Side-chain swaps in a minibinder against a cold-shock protein

The target is a cold-shock protein from Alphaproteobacteria, a member of a family known for binding single-stranded nucleic acids.

Target sequence: MHSKPRPMQGTRVTAHVKWFNGEKGFGFVSPADGTPDAFLHTSVLGAVGLNSIAEGTEINCEVGQGPKGPQVVRIIDVGNVPARGAAPMMGGGGGAPAPGGEEASITGTVKWFKPEKGFGFIAADDGGKDVFIHKSVLRKCGLASLDSDQRVRISIQVTAKGREATWIGPA

Starting binder, 68 residues: SNYYLRLVISEMNSLMREAYGGKYEEPFFEEGDDIEEIIEDFETFKENNPGARIKAESLLSFLRAQLQ

Modelled complex:
């Protein structure tokens, strides 16, 4: 009896597509049994004649536990796509105007700053989202770094997705 | 070489650029960086960027698996 070894073994699971980035050619599936998300590469989709796959699509697949963690190694079949009308436009397009408004200075406490990476976050005293701080702003303001728990005063710019510091100085 | 790790890091950098305007030319994370530090830093990003939560959870799950 002759058998051909497989390059990678997998456990058969039912999952749904959590998200897929067609331009980068990868995404993740969420197994129905609650085990961690499994990596899905476009090459696995190619074996079943697909270049991309819709979010929410049910699949039966084999998930391998390689040295890189869970990944889809083979698609057995592609089930139903969730029934809903035309895919709605993302709700995040066309938010508030890009510039938030007047620059205001507020005080806050540095959560952390990584000098080797050149960025960090500040917990502002206004109770809002943490404020992103980049090393270029520090240099503009005559600073090389920040320490965790350091008290600071910052000017912020609010974007659709977050807040970032435009100026920083002593509290 | 770790091709899948590079794809994951590329998407993490894309999410950071989307949130913070894309005006910073250098990447926030690189393949050679300490995986535990990337996880900690990106957890802070996820907590402050709820629109990215679904993707961020998958990307972090992948990175945590690299530590085993």
């Amino acid at each position: 009896m002759h058998s051909k070894p497989r390059p990678m073994q997998g456990t058969r699971v039912t999952a749904h597509v959590k998200w897929f980035n067609g331009e980068k050619g990868f995404g993740f599936v969420s197994p129905a049994d609650g085990t961690p998300d499994a990596f899905l590469h476009t090459s696995v989709l190619g074996a079943v004649g697909l270049n991309s796959i819709a979010e929410g699509t049910e699949i039966n697949c084999e998930v391998g536990q390689g040295p890189k963690g869970p990944q889809v190694v083979r698609i057995i079949d592609v089930g139903n796509v969730p029934a809903r009308g035309a895919a709605p436009m993302m709700g995040g397009g066309g938010g508030a105007p890009a510039p938030g408004g007047e620059e205001a200075s507020i005080t806050g406490t540095v959560k952390w700053f990584k000098p080797e990476k050149g960025f960090g976050f500040i917990a502002a005293d206004d109770g809002g989202k943490d404020v992103f701080i980049h090393k270029s702003v520090l240099r503009k303001c005559g600073l090389a770094s920040l320490d965790s728990d350091q008290r600071v005063r910052i000017s912020i710019q609010v974007t659709a997705k977050g807040r970032e510091a435009t100026w920083i100085g002593p509290a | 070489s770790n091709y899948y790790l590079r794809l994951v890091i590329s998407e993490m950098n894309s999410l950071m650029r989307e949130a913070y305007g894309g005006k910073y030319e250098e990447p926030f994370f690189e393949e050679g960086d300490d995986i535990e530090e990337i996880i900690e830093d990106f957890e802070t990003f996820k907590e402050n960027n709820p629109g990215a939560r679904i993707k961020a959870e998958s990307l972090l799950s992948f990175l945590r698996a690299q530590l085993q």

The site lies mainly on the target's β-strands and has two aromatic patches. One comprises W19, F26, F28, F39 and H41, bordered by K18, K24 and K68. The other comprises W112, F119, F121, F132 and H134, bordered by K114, K117, K135 and K161. The three-helix binder spans both. All structures and binding effects described here, however plausible, are computed and not measured. Each design is made from, and compared with, the best one so far, called the reference. Swaps always refer to the binder.

1. With E26->D/K55->R, predicted affinity is much higher than for the starting binder. The shorter loop residue D26 keeps the salt bridge to target K135, and R55 in helix 3 rests on target W19 as the lysine did. Binder N48 also gains contact with target K129. A flat guanidinium group may suit the tryptophan ring better than an amine does, but neither swap is tested alone. Both are carried into the new reference.

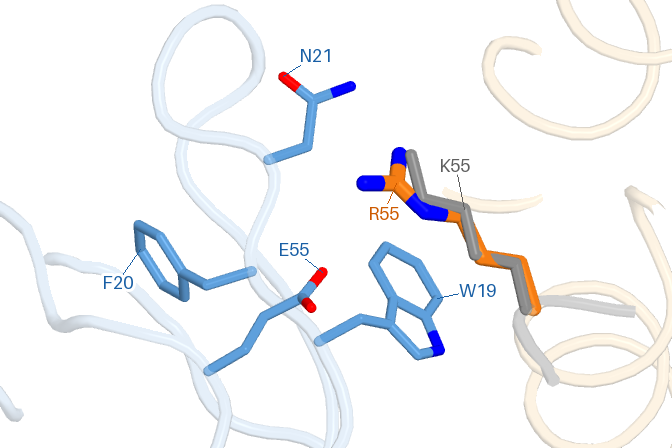
K55->R beside target W19, F20, N21 and E55, with the old side chain in gray, the new one in orange and target residues in blue. Here and below, any dashes link polar atoms that lie close in one sampled model; the text counts only contacts that most of the models share.

2. L7->V/E11->D/E57->W is expected to be a much weaker binder. No reliable complex emerges, so only the old contacts offer clues. In helix 1 of the reference, L7 lies against target F26, while E11 touches target W19 and F26, hydrogen-bonds to N21 and pairs with K24. Shortening both side chains could undo these contacts, though the bulky tryptophan at binder position 57, formerly just within reach of target K18, may also contribute.

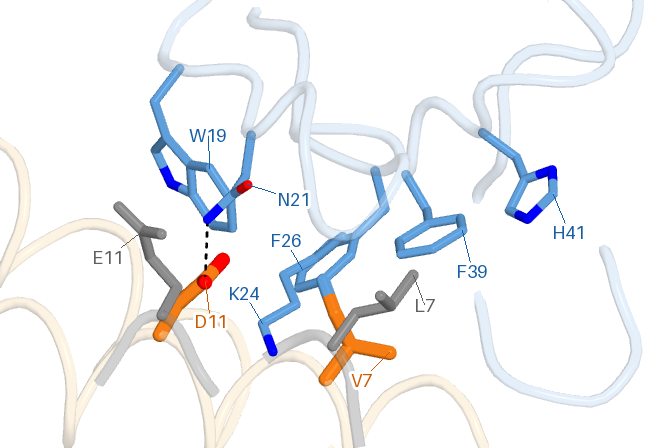
E11->D and L7->V with target W19, N21, K24 and F26.

3. Y4->I/D41->L/F45->N gives much lower predicted affinity, and the binder cannot be placed with confidence. In the reference, Y4 in helix 1 meets target F39 and H41. In helix 2, D41 forms a salt bridge with target K114, and F45 grazes target F121. Removing aromatic rings and a complementary charge probably weakens the hold on both patches.

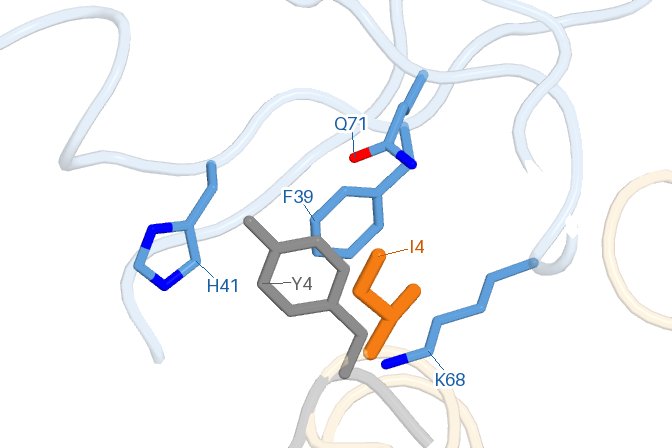
Y4->I with target F39, H41, K68 and Q71.

4. Predicted affinity is much lower for L7->E/D41->I/R55->L, again without a trustworthy bound structure. The swaps put a charge where leucine met target F26, remove the acid that paired with target K114, and take arginine away from target W19. Each is a plausible mismatch, but their effects cannot be separated.

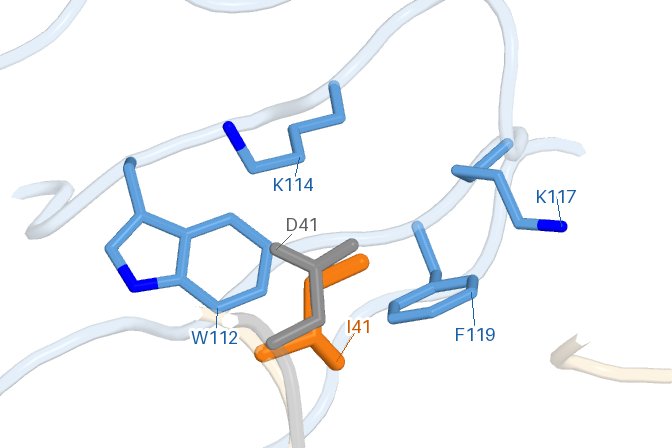
D41->I with target W112, K114, K117 and F119.

5. L59->M alone is expected to make a much weaker binder. L59 in helix 3 sits against both target W19 and F26, whereas methionine retains only W19. A new contact between binder E11 and target K24 does not compensate. The branched shape of leucine seems to fit between these rings in a way that a flexible chain of similar size does not.

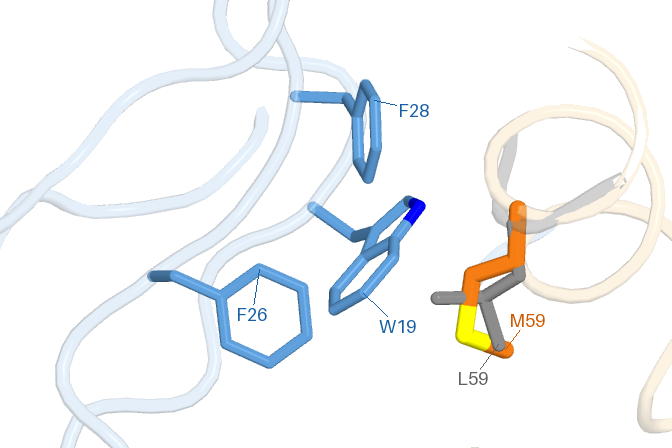
L59->M with target W19, F26 and F28.

6. With G51->F, predicted affinity is higher. Glycine at this helix 3 position has no lasting contact with the target, while phenylalanine lies against target K161. The ring probably covers the lysine's hydrocarbon stem, and replacing glycine may also steady the helix. Although binder Y24 loses its packing against target E164, this design becomes the reference.

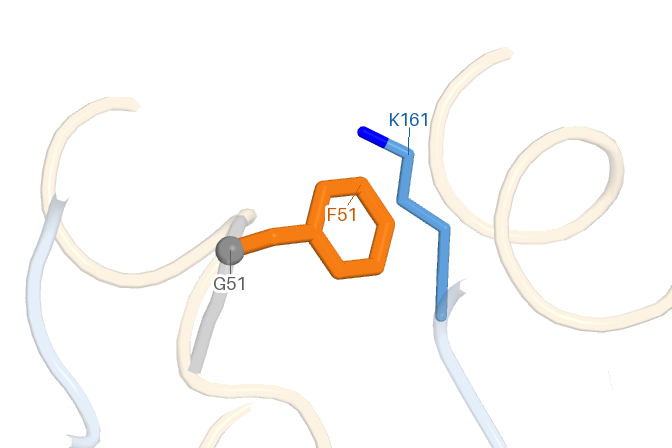
G51->F with target K161.

7. L7->V/D26->M is expected to be a much weaker binder. V7 still touches target F26 and also reaches F39, while binder Y4 shifts from target H41 to K68 and Q71. M26 stays against target K135 but cannot form a salt bridge. The lost charge pair is a likely cost, though the rearranged contacts of helix 1 may matter too.

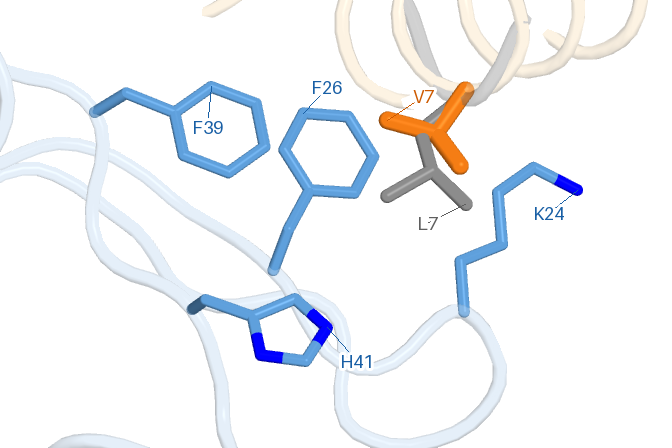
L7->V with target K24, F26, F39 and H41.

8. For I38->V/L59->D, predicted affinity is much lower. Binder position 38 in helix 2 only brushes target K117, before and after. D59 gives up leucine's packing against target W19 and F26, leaving marginal contact with target W19 and F28, and binder E11 loses its salt bridge to target K24. Together with design 5, this points to position 59, where a short, charged group is a poor partner for aromatic faces.

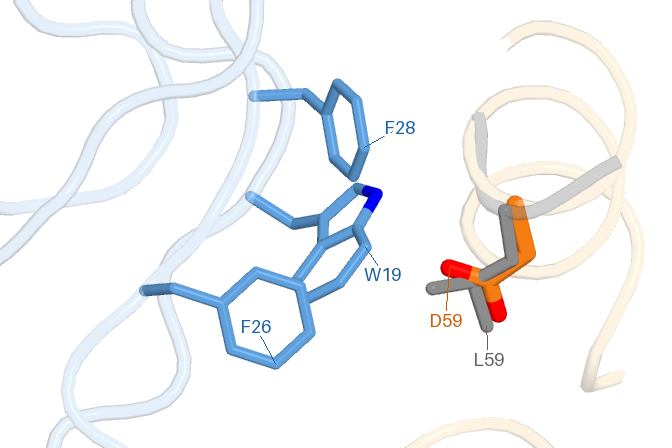
L59->D with target W19, F26 and F28.

9. I54->T leaves predicted affinity essentially unchanged. Threonine in helix 3 leans on target K18 just as isoleucine does, suggesting that a smaller, more polar β-branched residue is sufficient here. The reference keeps I54.

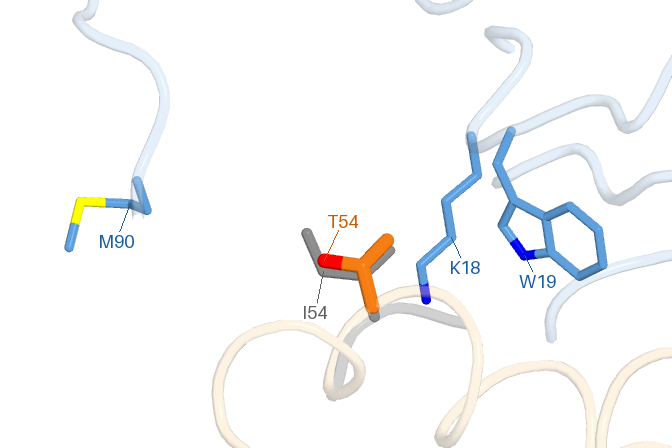
I54->T with target K18, W19 and M90.

10. F51->E is expected to give a much weaker binder. Glutamate still touches target K161, but no salt bridge appears despite the opposite charges. Binder E18 also loses its packing against that lysine, and binder E57 loses its salt bridge to target K18. A broad nonpolar surface appears to serve better at position 51 than an acid does.

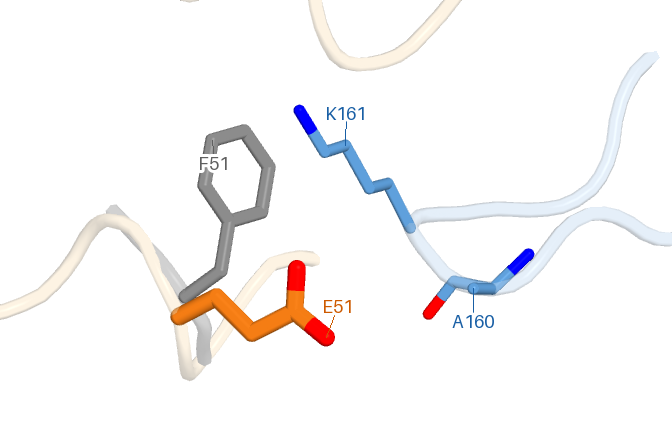
F51->E with target A160 and K161.

11. D33->E/N49->H/E57->D is expected to be a stronger binder. In the binder's loops, E33 preserves the salt bridge to target K117, and H49 settles against target F121, whereas asparagine only skimmed target K161 and G162. D57 gives up the salt bridge to target K18. Binder F45 now meets target F121 as binder Y20 leaves it, binder S10 gains a hydrogen bond to target K24, and binder A19 loses its backbone bond to target T159. Better ring packing around target F121 may explain the gain, but no swap is isolated. All three enter the reference.

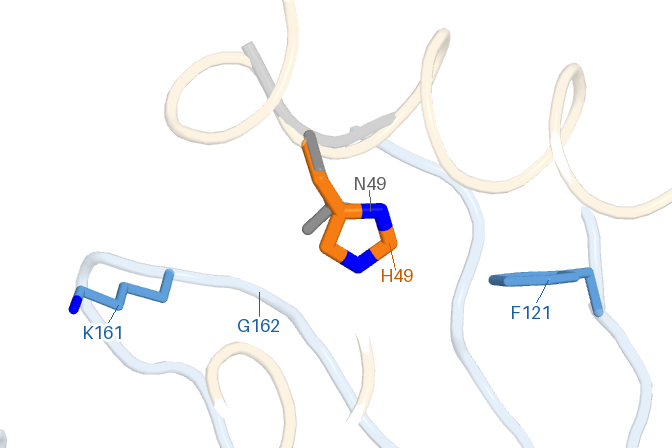
N49->H with target F121, K161 and G162.

12. Predicted affinity is much lower with E33->D/I54->E. D33 still pairs with target K117, and E54 touches target K18 without forming a salt bridge. Binder S10 loses its hydrogen bonds to target K24, and binder E37 its packing against target K114. New contacts from binder V8 to target F26 and binder S58 to target K18 do not compensate. The swapped residues' own contacts do not explain the drop, which may reflect the more distant losses.

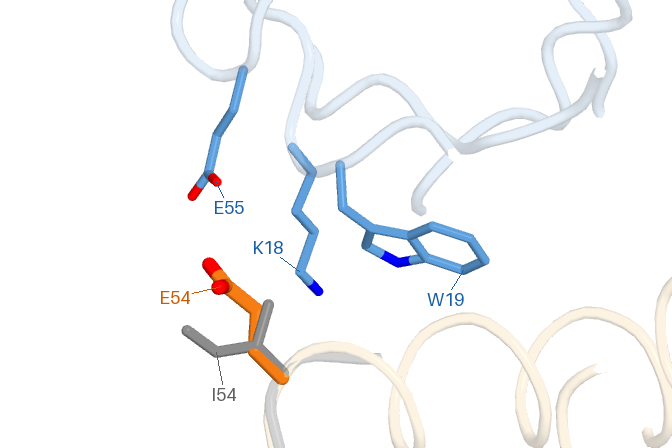
I54->E with target K18, W19 and E55.

13. Y20->I/D26->E/S58->F is expected to be a much weaker binder, and its bound position is uncertain. In the reference, S58 in helix 3 nestles against target W19 and F28 and hydrogen-bonds to target W19 and D37. Phenylalanine cannot make those bonds and probably does not fit. The design also removes the helix 1 ring that met target F132 and E164 and reverses the earlier swap at position 26, so the cause may be shared.

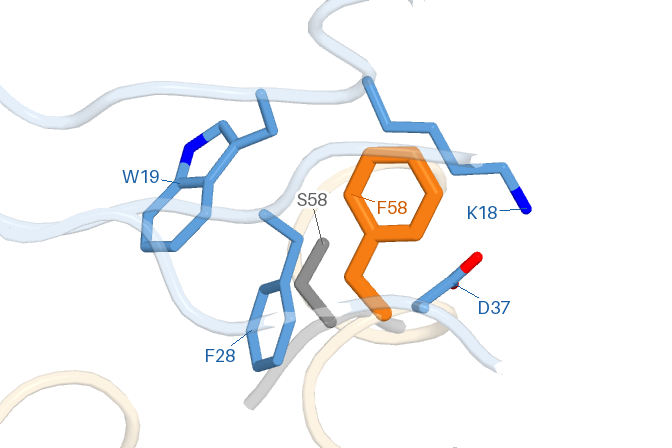
S58->F with target K18, W19, F28 and D37.

14. S10->E/I54->E has much lower predicted affinity. E10 in helix 1 remains against target K24 but loses the hydrogen bonds that serine made. E54 touches target K18 and also lies near the like-charged target E55. Both designs containing E54 fare poorly while threonine is tolerated, which suggests that an acid is unwelcome here, although it is never tested alone.

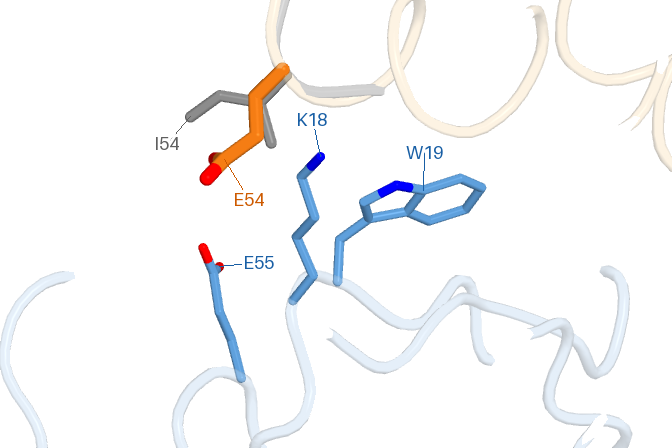
I54->E with target K18, W19 and E55.

15. With E37->D/D57->Q, predicted affinity stays about the same. Shortening binder E37 in helix 2 removes its salt bridge to target K114 and its contact with K117, while position 57 remains at the fringe of target K18. The bridge seems dispensable, perhaps because binder D41 already pairs with both K114 and K117 of the target. Neither swap is kept.

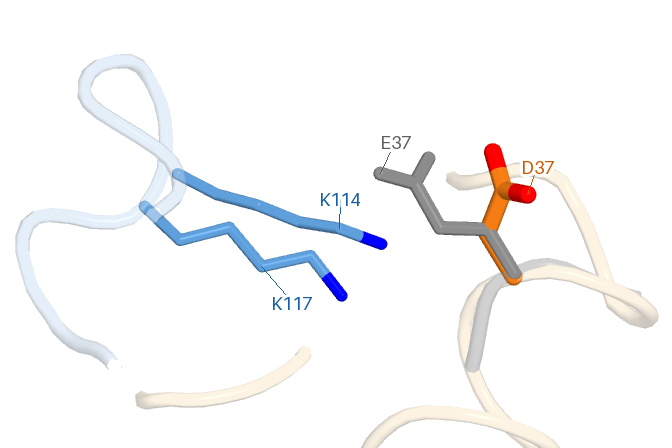
E37->D with target K114 and K117.

16. T44->Q is expected to yield a much weaker binder. Both residues lie against target W112 and F121 from helix 2, but glutamine hydrogen-bonds to target D130 in place of W112. Binder S10 also loses its hydrogen bonds to target K24, and binder N48 its contact with target K129. The compact threonine appears to hold its hydroxyl at a distance from the tryptophan that the longer amide cannot match.

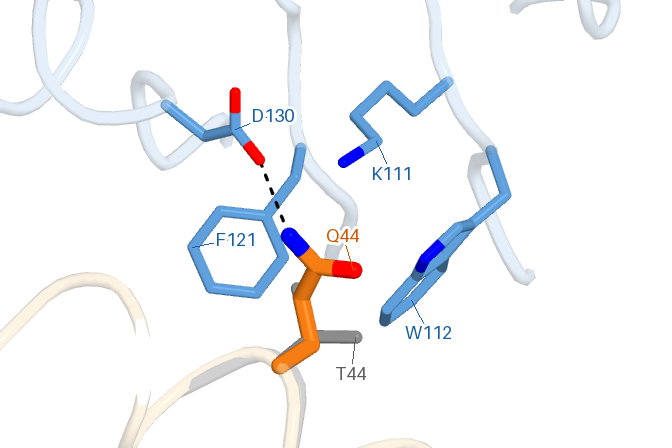
T44->Q with target K111, W112, F121 and D130.

17. For N2->W/S10->D, predicted affinity is much lower. Near the binder's N-terminus, asparagine grazed target K68, and tryptophan finds no stable partner. D10 keeps the backbone hydrogen bond to target K24 but loses the one made by the serine side chain, and binder D26 loses its salt bridge to target K135. As in design 14, an acid seems a poor substitute for this hydroxyl, though a second swap again clouds the comparison.

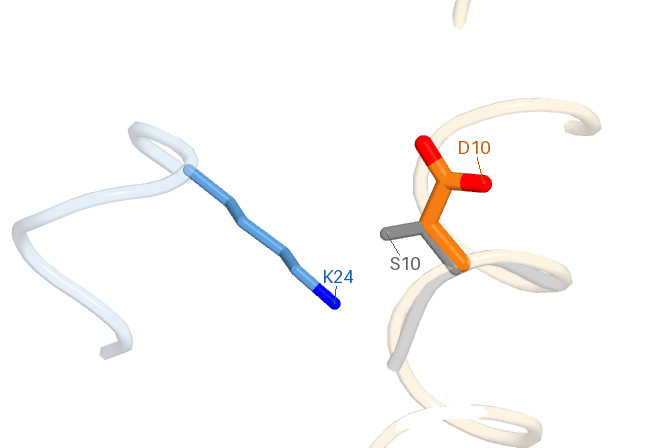
S10->D with target K24.

The best design overall is design 11, which carries E26->D/D33->E/N49->H/G51->F/K55->R/E57->D relative to the start. It is expected to be a much stronger binder than the starting sequence, and its interface is modelled with confidence.

Final binder: SNYYLRLVISEMNSLMREAYGGKYEDPFFEEGEDIEEIIEDFETFKENHPFARIRADSLLSFLRAQLQ

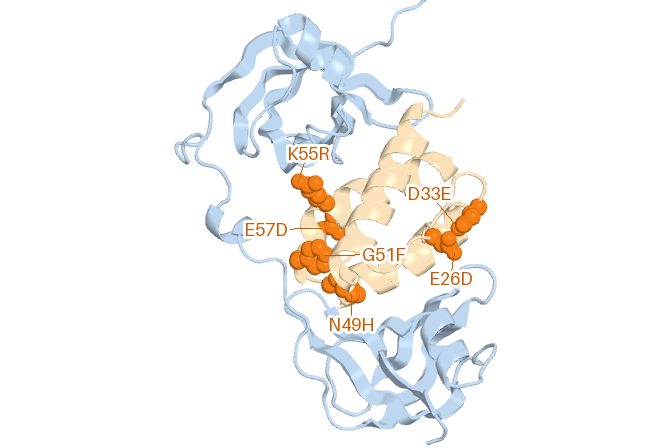
The whole final complex, with the target in pale blue, the binder in pale orange and side chains that differ from the start as orange spheres.

The predictions favor a binder that covers both aromatic patches with closely fitted side chains. Around target W19, F26 and F39, the clearest preference is for leucine at binder position 59. It is accompanied by binder rings at 4 and 62, leucine at 7, glutamate at 11, arginine at 55 and small hydrogen-bonding serines at 10 and 58. Around target W112, F121 and K161, single swaps support threonine at binder position 44 and phenylalanine at 51. Binder rings at 20, 24, 28, 29, 45 and 49 cover this second patch, while acids at 26, 33 and 41 pair with its bordering lysines. Apart from positions 44, 51 and 59, these preferences rest on combined swaps or on modelled contacts alone.

The predictions disfavor methionine or aspartate at 59, glutamine at 44 and glutamate at 51. Less certainly, they also disfavor bulk at 58, nonpolar residues at 26 or 41, and acids at 10 or 54. A nearby target lysine is not reason enough to add a negative charge, since at several positions a ring or a hydroxyl appears to suit it better.